User: Which surface of this bacterial phage tail lysozyme domain-containing protein does the 86-residue minibinder cover?

Target: MGLIGKTTPEKIWNFLKSKGLSSCGAAGLMGNLYAESGLNPQNLQNSYEKKLGHTDASYTAAVDNGSYGNFARDGAGYGLAQWTYHTRKAALLEYAKAAGKSIGDLETQMGFLMKELTEATKPHCQY

Starting binder: MTLKEFYRSLRREYGLSREELARLFFAAIDFMASLERARPGFLDPSEEDRERLVEVFADVVYPEGEDEEAKERFKRRIRERLDRGR

Here is the predicted structure of the unmutated complex.
Amino acid sequence: MGLIGKTTPEKIWNFLKSKGLSSCGAAGLMGNLYAESGLNPQNLQNSYEKKLGHTDASYTAAVDNGSYGNFARDGAGYGLAQWTYHTRKAALLEYAKAAGKSIGDLETQMGFLMKELTEATKPHCQY
Amino acid sequence: MTLKEFYRSLRREYGLSREELARLFFAAIDFMASLERARPGFLDPSEEDRERLVEVFADVVYPEGEDEEAKERFKRRIRERLDRGR
């Protein structure tokens, strides 16, 4: 199922609102994701593009098809939130695999971020 | 569509005054501060990231060609709020 909206910011905003975030929460989270990645779910940390010999797209494809096996432990920031630490990256990878989706899928990364957010803020948080 | 364009479209859609939009952005900063307290390092923006956020919020509240002194005062207020949220 697709995200609602014509553009990436619209899709992210609508998703966050559908998960119960206030307008201030959605705006704050989107602003931070923009600052991290330009709202690009396939964004590979620039210093690692040269180091690993990948573009954003080729890195995503290599992780997805299994030809690159070091996603979790390579230290490279990846995705909307620039996931870097190996436990978070391993969890993101497992989440995407369980959903049958690309590691770079926008909706999948937003779902994972919300899962992390819910775990971080306890069940009755004020969102 | 850029994030600035999106925020401007929200302002138009919701009919927000400049003051209401500014309050929204301050509340957004407070929300992010509460997230950091709940899970340190969840979204750990660099100093460059923080400055990008200041510029986006200020450009949306004070579009190009408006009162530059008010815009600079607003940027200082945003930076101060971000610093308190650390």
């Amino acid at each position: 199922m697709g995200l609602i909206g014509k553009t990436t910011p619209e899709k992210i905003w609508n998703f966050l609102k559908s998960k119960g975030l206030s307008s201030c929460g959605a705006a704050g989270l989107m602003g931070n994701l923009y600052a991290e990645s330009g709202l690009n779910p396939q964004n590979l940390q620039n210093s690692y593009e040269k180091k690993l010999g990948h573009t954003d797209a080729s890195y995503t494809a290599a992780v997805d098809n299994g030809s690159y096996g070091n996603f979790a432990r390579d230290g490279a920031g990846y995705g909307l939130a620039q996931w870097t630490y190996h436990t978070r990256k391993a969890a993101l990878l497992e989440y995407a695999k369980a959903a049958g989706k690309s590691i770079g899928d926008l909706e999948t990364q937003m779902g994972f971020l919300m899962k992390e957010l819910t775990e971080a803020t306890k069940p009755h948080c004020q969102y | 569509m850029t994030l600035k364009e999106f925020y401007r479209s929200l302002r138009r859609e919701y009919g927000l005054s400049r003051e209401e939009l500014a309050r929204l952005f301050f509340a957004a900063i407070d929300f992010m501060a509460s997230l950091e307290r709940a899970r340190p390092g969840f979204l750990d923006p660099s100093e460059e990231d923080r400055e990008r956020l200041v510029e986006v919020f200020a450009d949306v509240v004070y579009p190009e060609g408006e009162d530059e002194e008010a815009k600079e005062r607003f940027k200082r207020r945003i930076r101060e709020r971000l610093d308190r949220g650390r």

Advisor: It covers a mostly helical surface, centred on target residues S23 to E36, with flanking patches around W13 and around R88 and L117. All structures and outcomes here are computed predictions about the interface, not measurements. Each variant is compared with the template, the best design so far.

User: What does F42I do?

Advisor: F42I is predicted to be harmful. In a binder loop, F42 lies against target L113, E116 and L117 while its backbone hydrogen-bonds to R88. Isoleucine keeps that bond but loses L113, suggesting that the ring's reach matters.

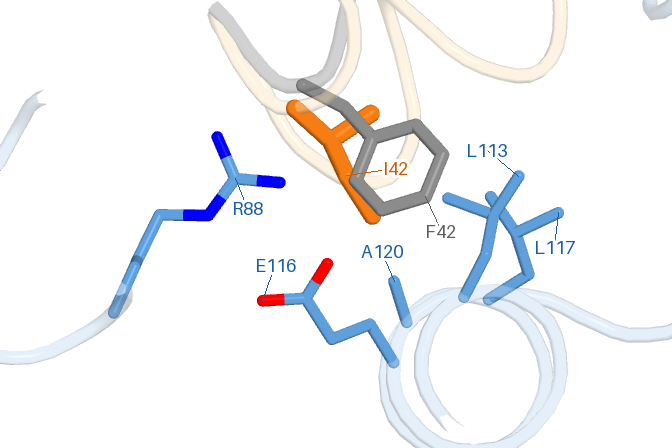
F42I, with the old side chain gray, the new one orange, and target R88, L113, E116 and L117 blue. Here and below, any dashes link polar atoms that lie close in one sampled model; the text goes by what most predictions agree on, which may be fewer bonds.

User: And G65A?

Advisor: G65A is predicted to be very harmful. Neither residue at this loop position touches the target consistently, so contacts don't explain it. The loop may need glycine's backbone freedom.

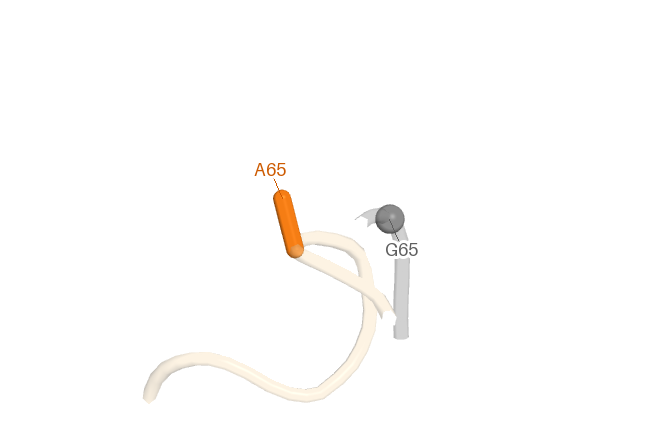
G65A, with no target residue close enough to draw.

User: What about F31Y+D49A?

Advisor: This pair is predicted to be helpful and becomes the template. In binder helix 2, tyrosine rests on target G25 as phenylalanine does. In helix 3, alanine stays against target A35 while removing a negative charge near target E36. Binder L3 and Y7 also reach target M30, and D44 gains a backbone hydrogen bond to target E36. Reduced repulsion is plausible, but neither change is tested alone.

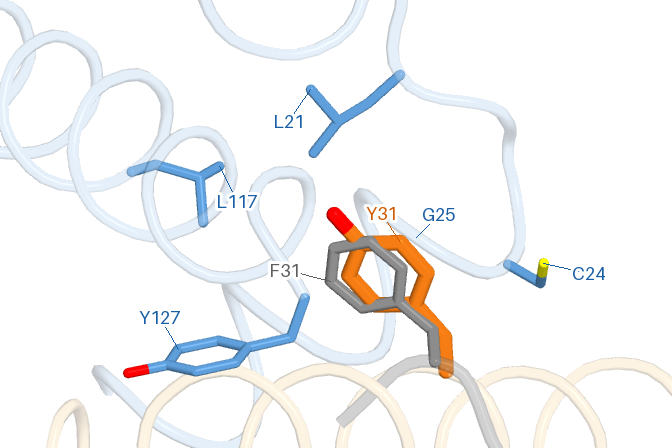
F31Y beside target L21, C24, G25, L117 and Y127.

User: How does A38R+F42G fare?

Advisor: It is predicted to be very harmful. The new arginine in helix 2 reaches target T121, but glycine gives up the ring's packing against target L113, E116 and L117, and the bond to R88 disappears. Stripping that patch is the likelier cause, though the arginine may contribute.

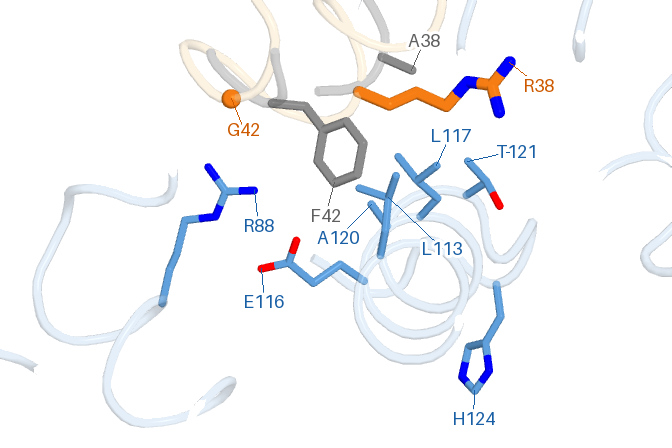
A38R+F42G among target R88, L113, E116, L117 and T121.

User: What happens with R52E?

Advisor: The prediction for R52E is strongly harmful. From helix 3, arginine hydrogen-bonds to the backbone of target A35, whereas glutamate bonds to and leans on target Y34. Glutamate cannot donate to a backbone carbonyl, and its charge may sit poorly near target E36.

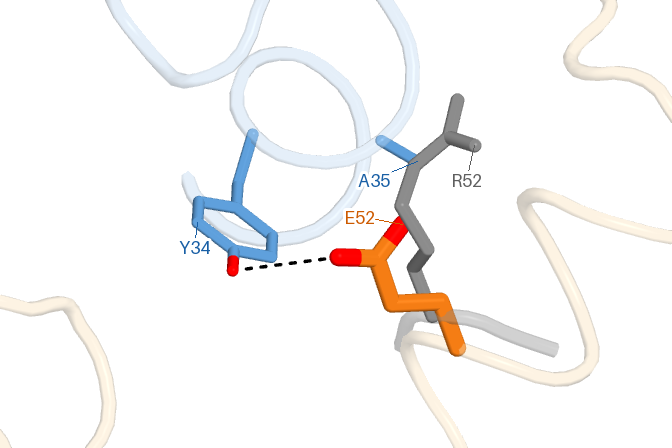
R52E beside target Y34 and A35.

User: And L3K+F6D?

Advisor: Together they are predicted to be very harmful. In binder helix 1, L3 touches target M30 and Y34, and F6 covers target P9, E10, W13 and M30. Lysine finds no lasting partner, and aspartate only grazes P9. Charged side chains probably suit this largely nonpolar patch badly, though their effects can't be separated.

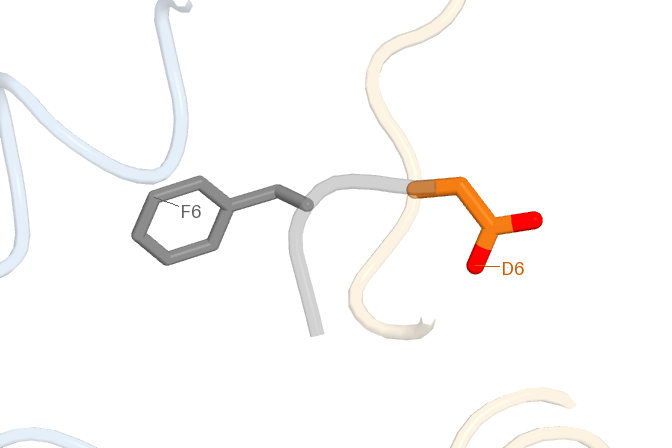
F6D, with the old binder laid onto the new pose and no target residue close enough to draw.

User: What does R39L do?

Advisor: R39L is predicted to be harmful. Leucine keeps this loop's contact with target A120 and adds T121, but binder A28 loses target C24, and binder M32 loses target L29. The local gain may come at the expense of how helix 2 sits.

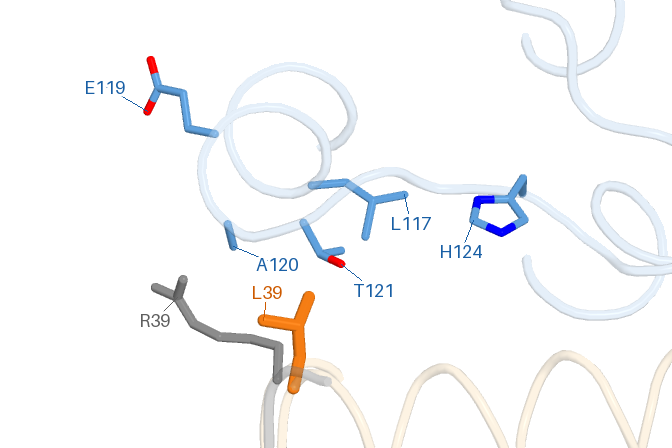
R39L near target E119, A120 and T121.

User: How about M32H?

Advisor: A very harmful effect is predicted. Methionine extends from helix 2 across target G28, L29 and N32. Histidine hydrogen-bonds to N32 but leaves the others, so a flexible, nonpolar chain seems to fit better than a polar ring.

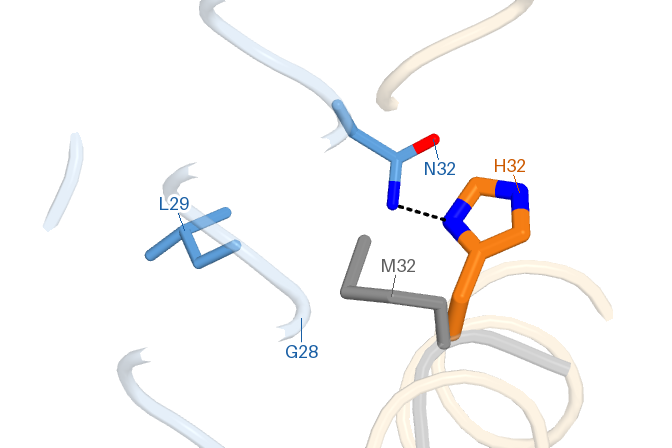
M32H with target G28, L29 and N32.

User: And A49M+L53F?

Advisor: This variant is predicted to be very harmful. Both helix 3 positions keep their target partners, A35 and G31 respectively, but binder R52 loses its bond to A35, and L3 and Y7 leave target M30. Extra bulk against such small target residues may shift the binder, with either change responsible.

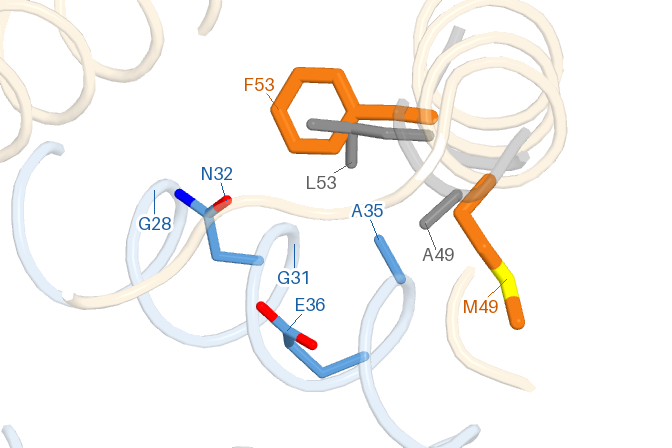
A49M+L53F facing target G31, N32, A35 and E36.

User: What comes of T2W?

Advisor: T2W is predicted to be highly harmful. At the binder's N-terminus, threonine and tryptophan alike merely brush target P9. Elsewhere, binder V56 loses target Y34 and L43 gains target N32, which hardly explains so large an effect.

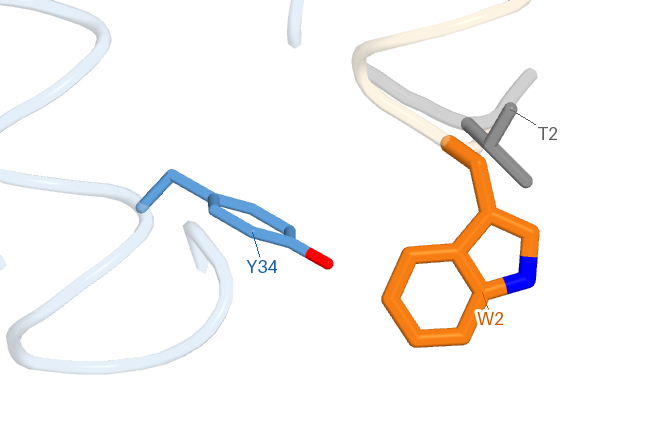
T2W with target Y34.

User: And T2F+L53H?

Advisor: The pair is predicted to be very harmful. In the template, T2 skims target P9 and L53 covers target G31, but the variant cannot be placed reliably, so its contacts are unknown. Both an aromatic residue at position 2 and a polar ring over G31 are suspects.

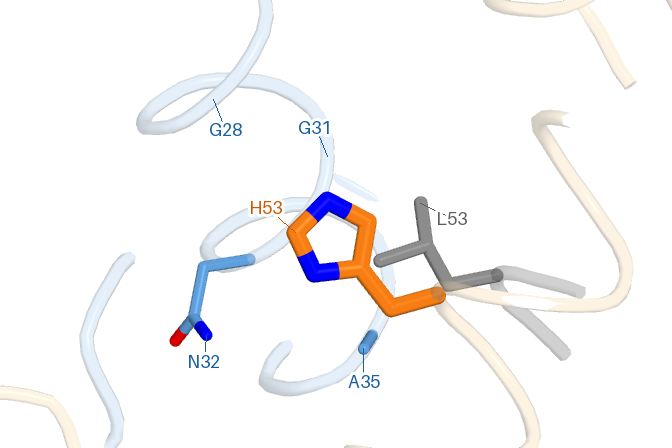
L53H near target G28, G31, N32 and A35.

User: What about M1Y?

Advisor: M1Y comes out as very harmful in the prediction. Tyrosine keeps the terminal methionine's contact with target T7 and adds P9, so the contacts leave this result unexplained.

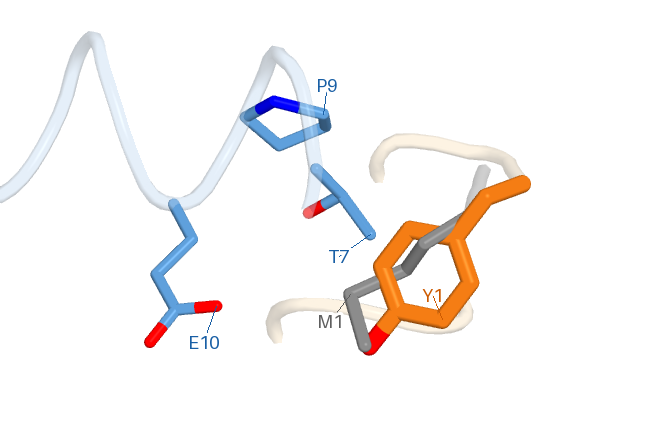
M1Y beside target T7, P9 and E10.

User: How does L24P fare?

Advisor: It is predicted to be severely harmful. Leucine sits on target S23 and C24, while the proline variant has no dependable bound arrangement. Lacking a backbone NH, proline probably disrupts helix 2.

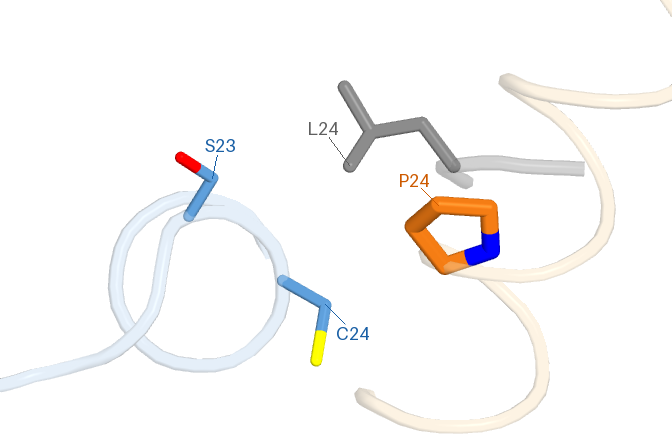
L24P beside target S23 and C24.

User: And A27V in the binder?

Advisor: A27V is predicted to be harmless but about level, so the template stays. Either side chain meets target C24 from helix 2. Binder G41 gains a backbone bond to target R88, while D44 loses its bond to target E36 and L24 leaves target S23. There appears to be room for valine, with no net benefit.

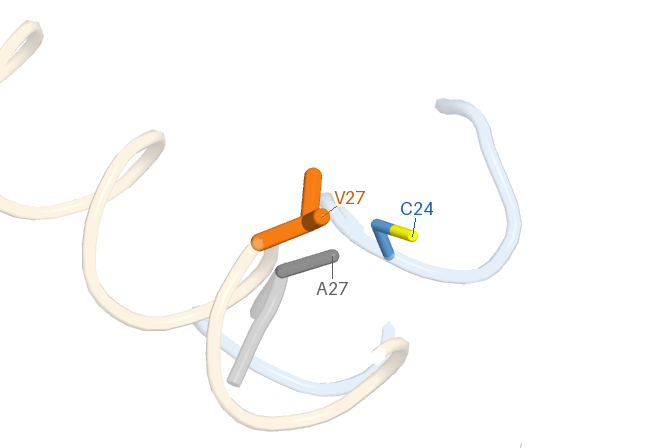
A27V against target C24.

User: What does L3E+A49L do?

Advisor: This combination is predicted to be very harmful. Template L3 touches target M30 and Y34, and A49 touches target A35, but the variant's placement is too uncertain to read. Charge at position 3 and bulk at 49 may both matter, though neither is isolated.

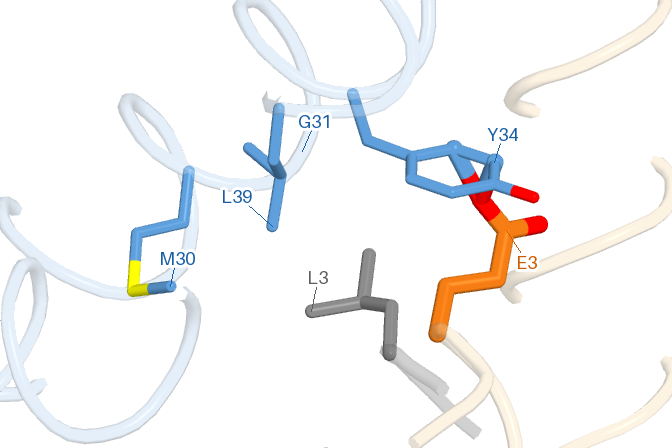
L3E near target M30, G31, Y34 and L39.

User: What about Y7F?

Advisor: Y7F is predicted to be helpful and is carried forward. Removing the hydroxyl in helix 1 ends a hydrogen bond to the backbone of target A27, and the ring stays on A27 while leaving M30. Meanwhile binder L3, R52 and F57 gain packing against target L39, A35 and G31, respectively. Burying a hydroxyl costs its bonds to water, and omitting it may also let the helices settle more snugly.

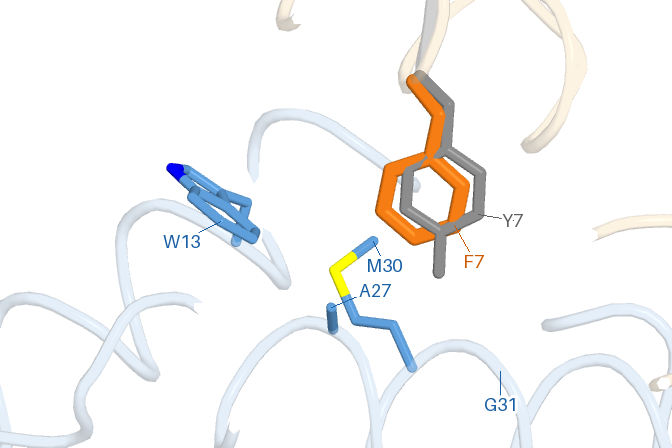
Y7F among target W13, A27, M30 and G31.

User: And L10I?

Advisor: L10I is predicted to be neutral, leaving the template unchanged. Both isomers lie against target W13 from helix 1, which suggests that either branching pattern fits.

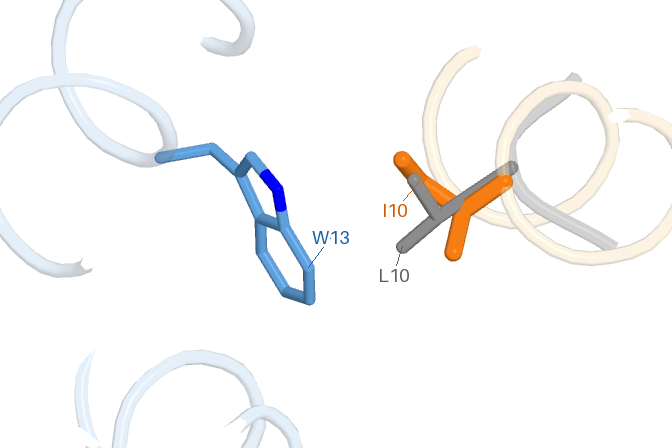
L10I against target W13.

User: Which design is best overall?

Advisor: The one carrying Y7F+F31Y+D49A, which is predicted to be far better than the start and has a confidently modelled interface.

Final binder: MTLKEFFRSLRREYGLSREELARLFFAAIDYMASLERARPGFLDPSEEARERLVEVFADVVYPEGEDEEAKERFKRRIRERLDRGR

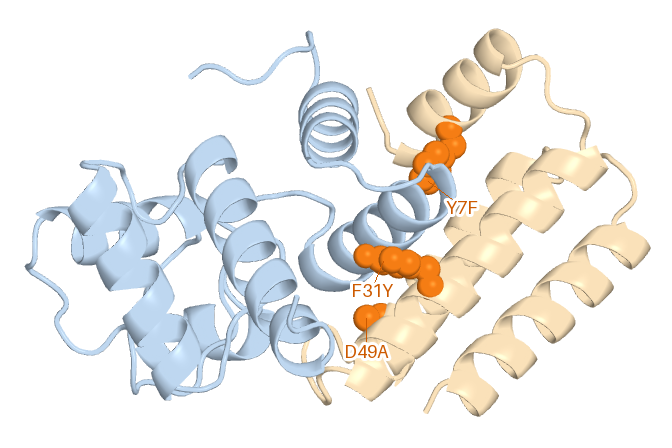
The final complex, with the target pale blue, the binder pale orange and Y7F+F31Y+D49A as orange spheres.

User: What does this target want from a binder?

Advisor: The predictions favor broad nonpolar coverage. In helix 1, binder L3, F6, F7 and either leucine or isoleucine at 10 cover target W13, A27, M30 and Y34. Helix 2 supplies L24, a small residue at 27, Y31 and flexible M32 along target S23 to N32. The binder's F42 ring reaches target L113 and L117. In helix 3, R52 bonds to the backbone of target A35, alongside small, uncharged A49 and aliphatic L53.

They disfavor shrinking F42, reversing the charge of R52, histidine at 32, leucine at 39 and proline at 24. Paired changes also argue, less directly, against charges at 3 and 6 and added bulk at 49 and 53. Keeping G65 and avoiding aromatic residues at 1 and 2 are favored too, for reasons the contacts don't reveal.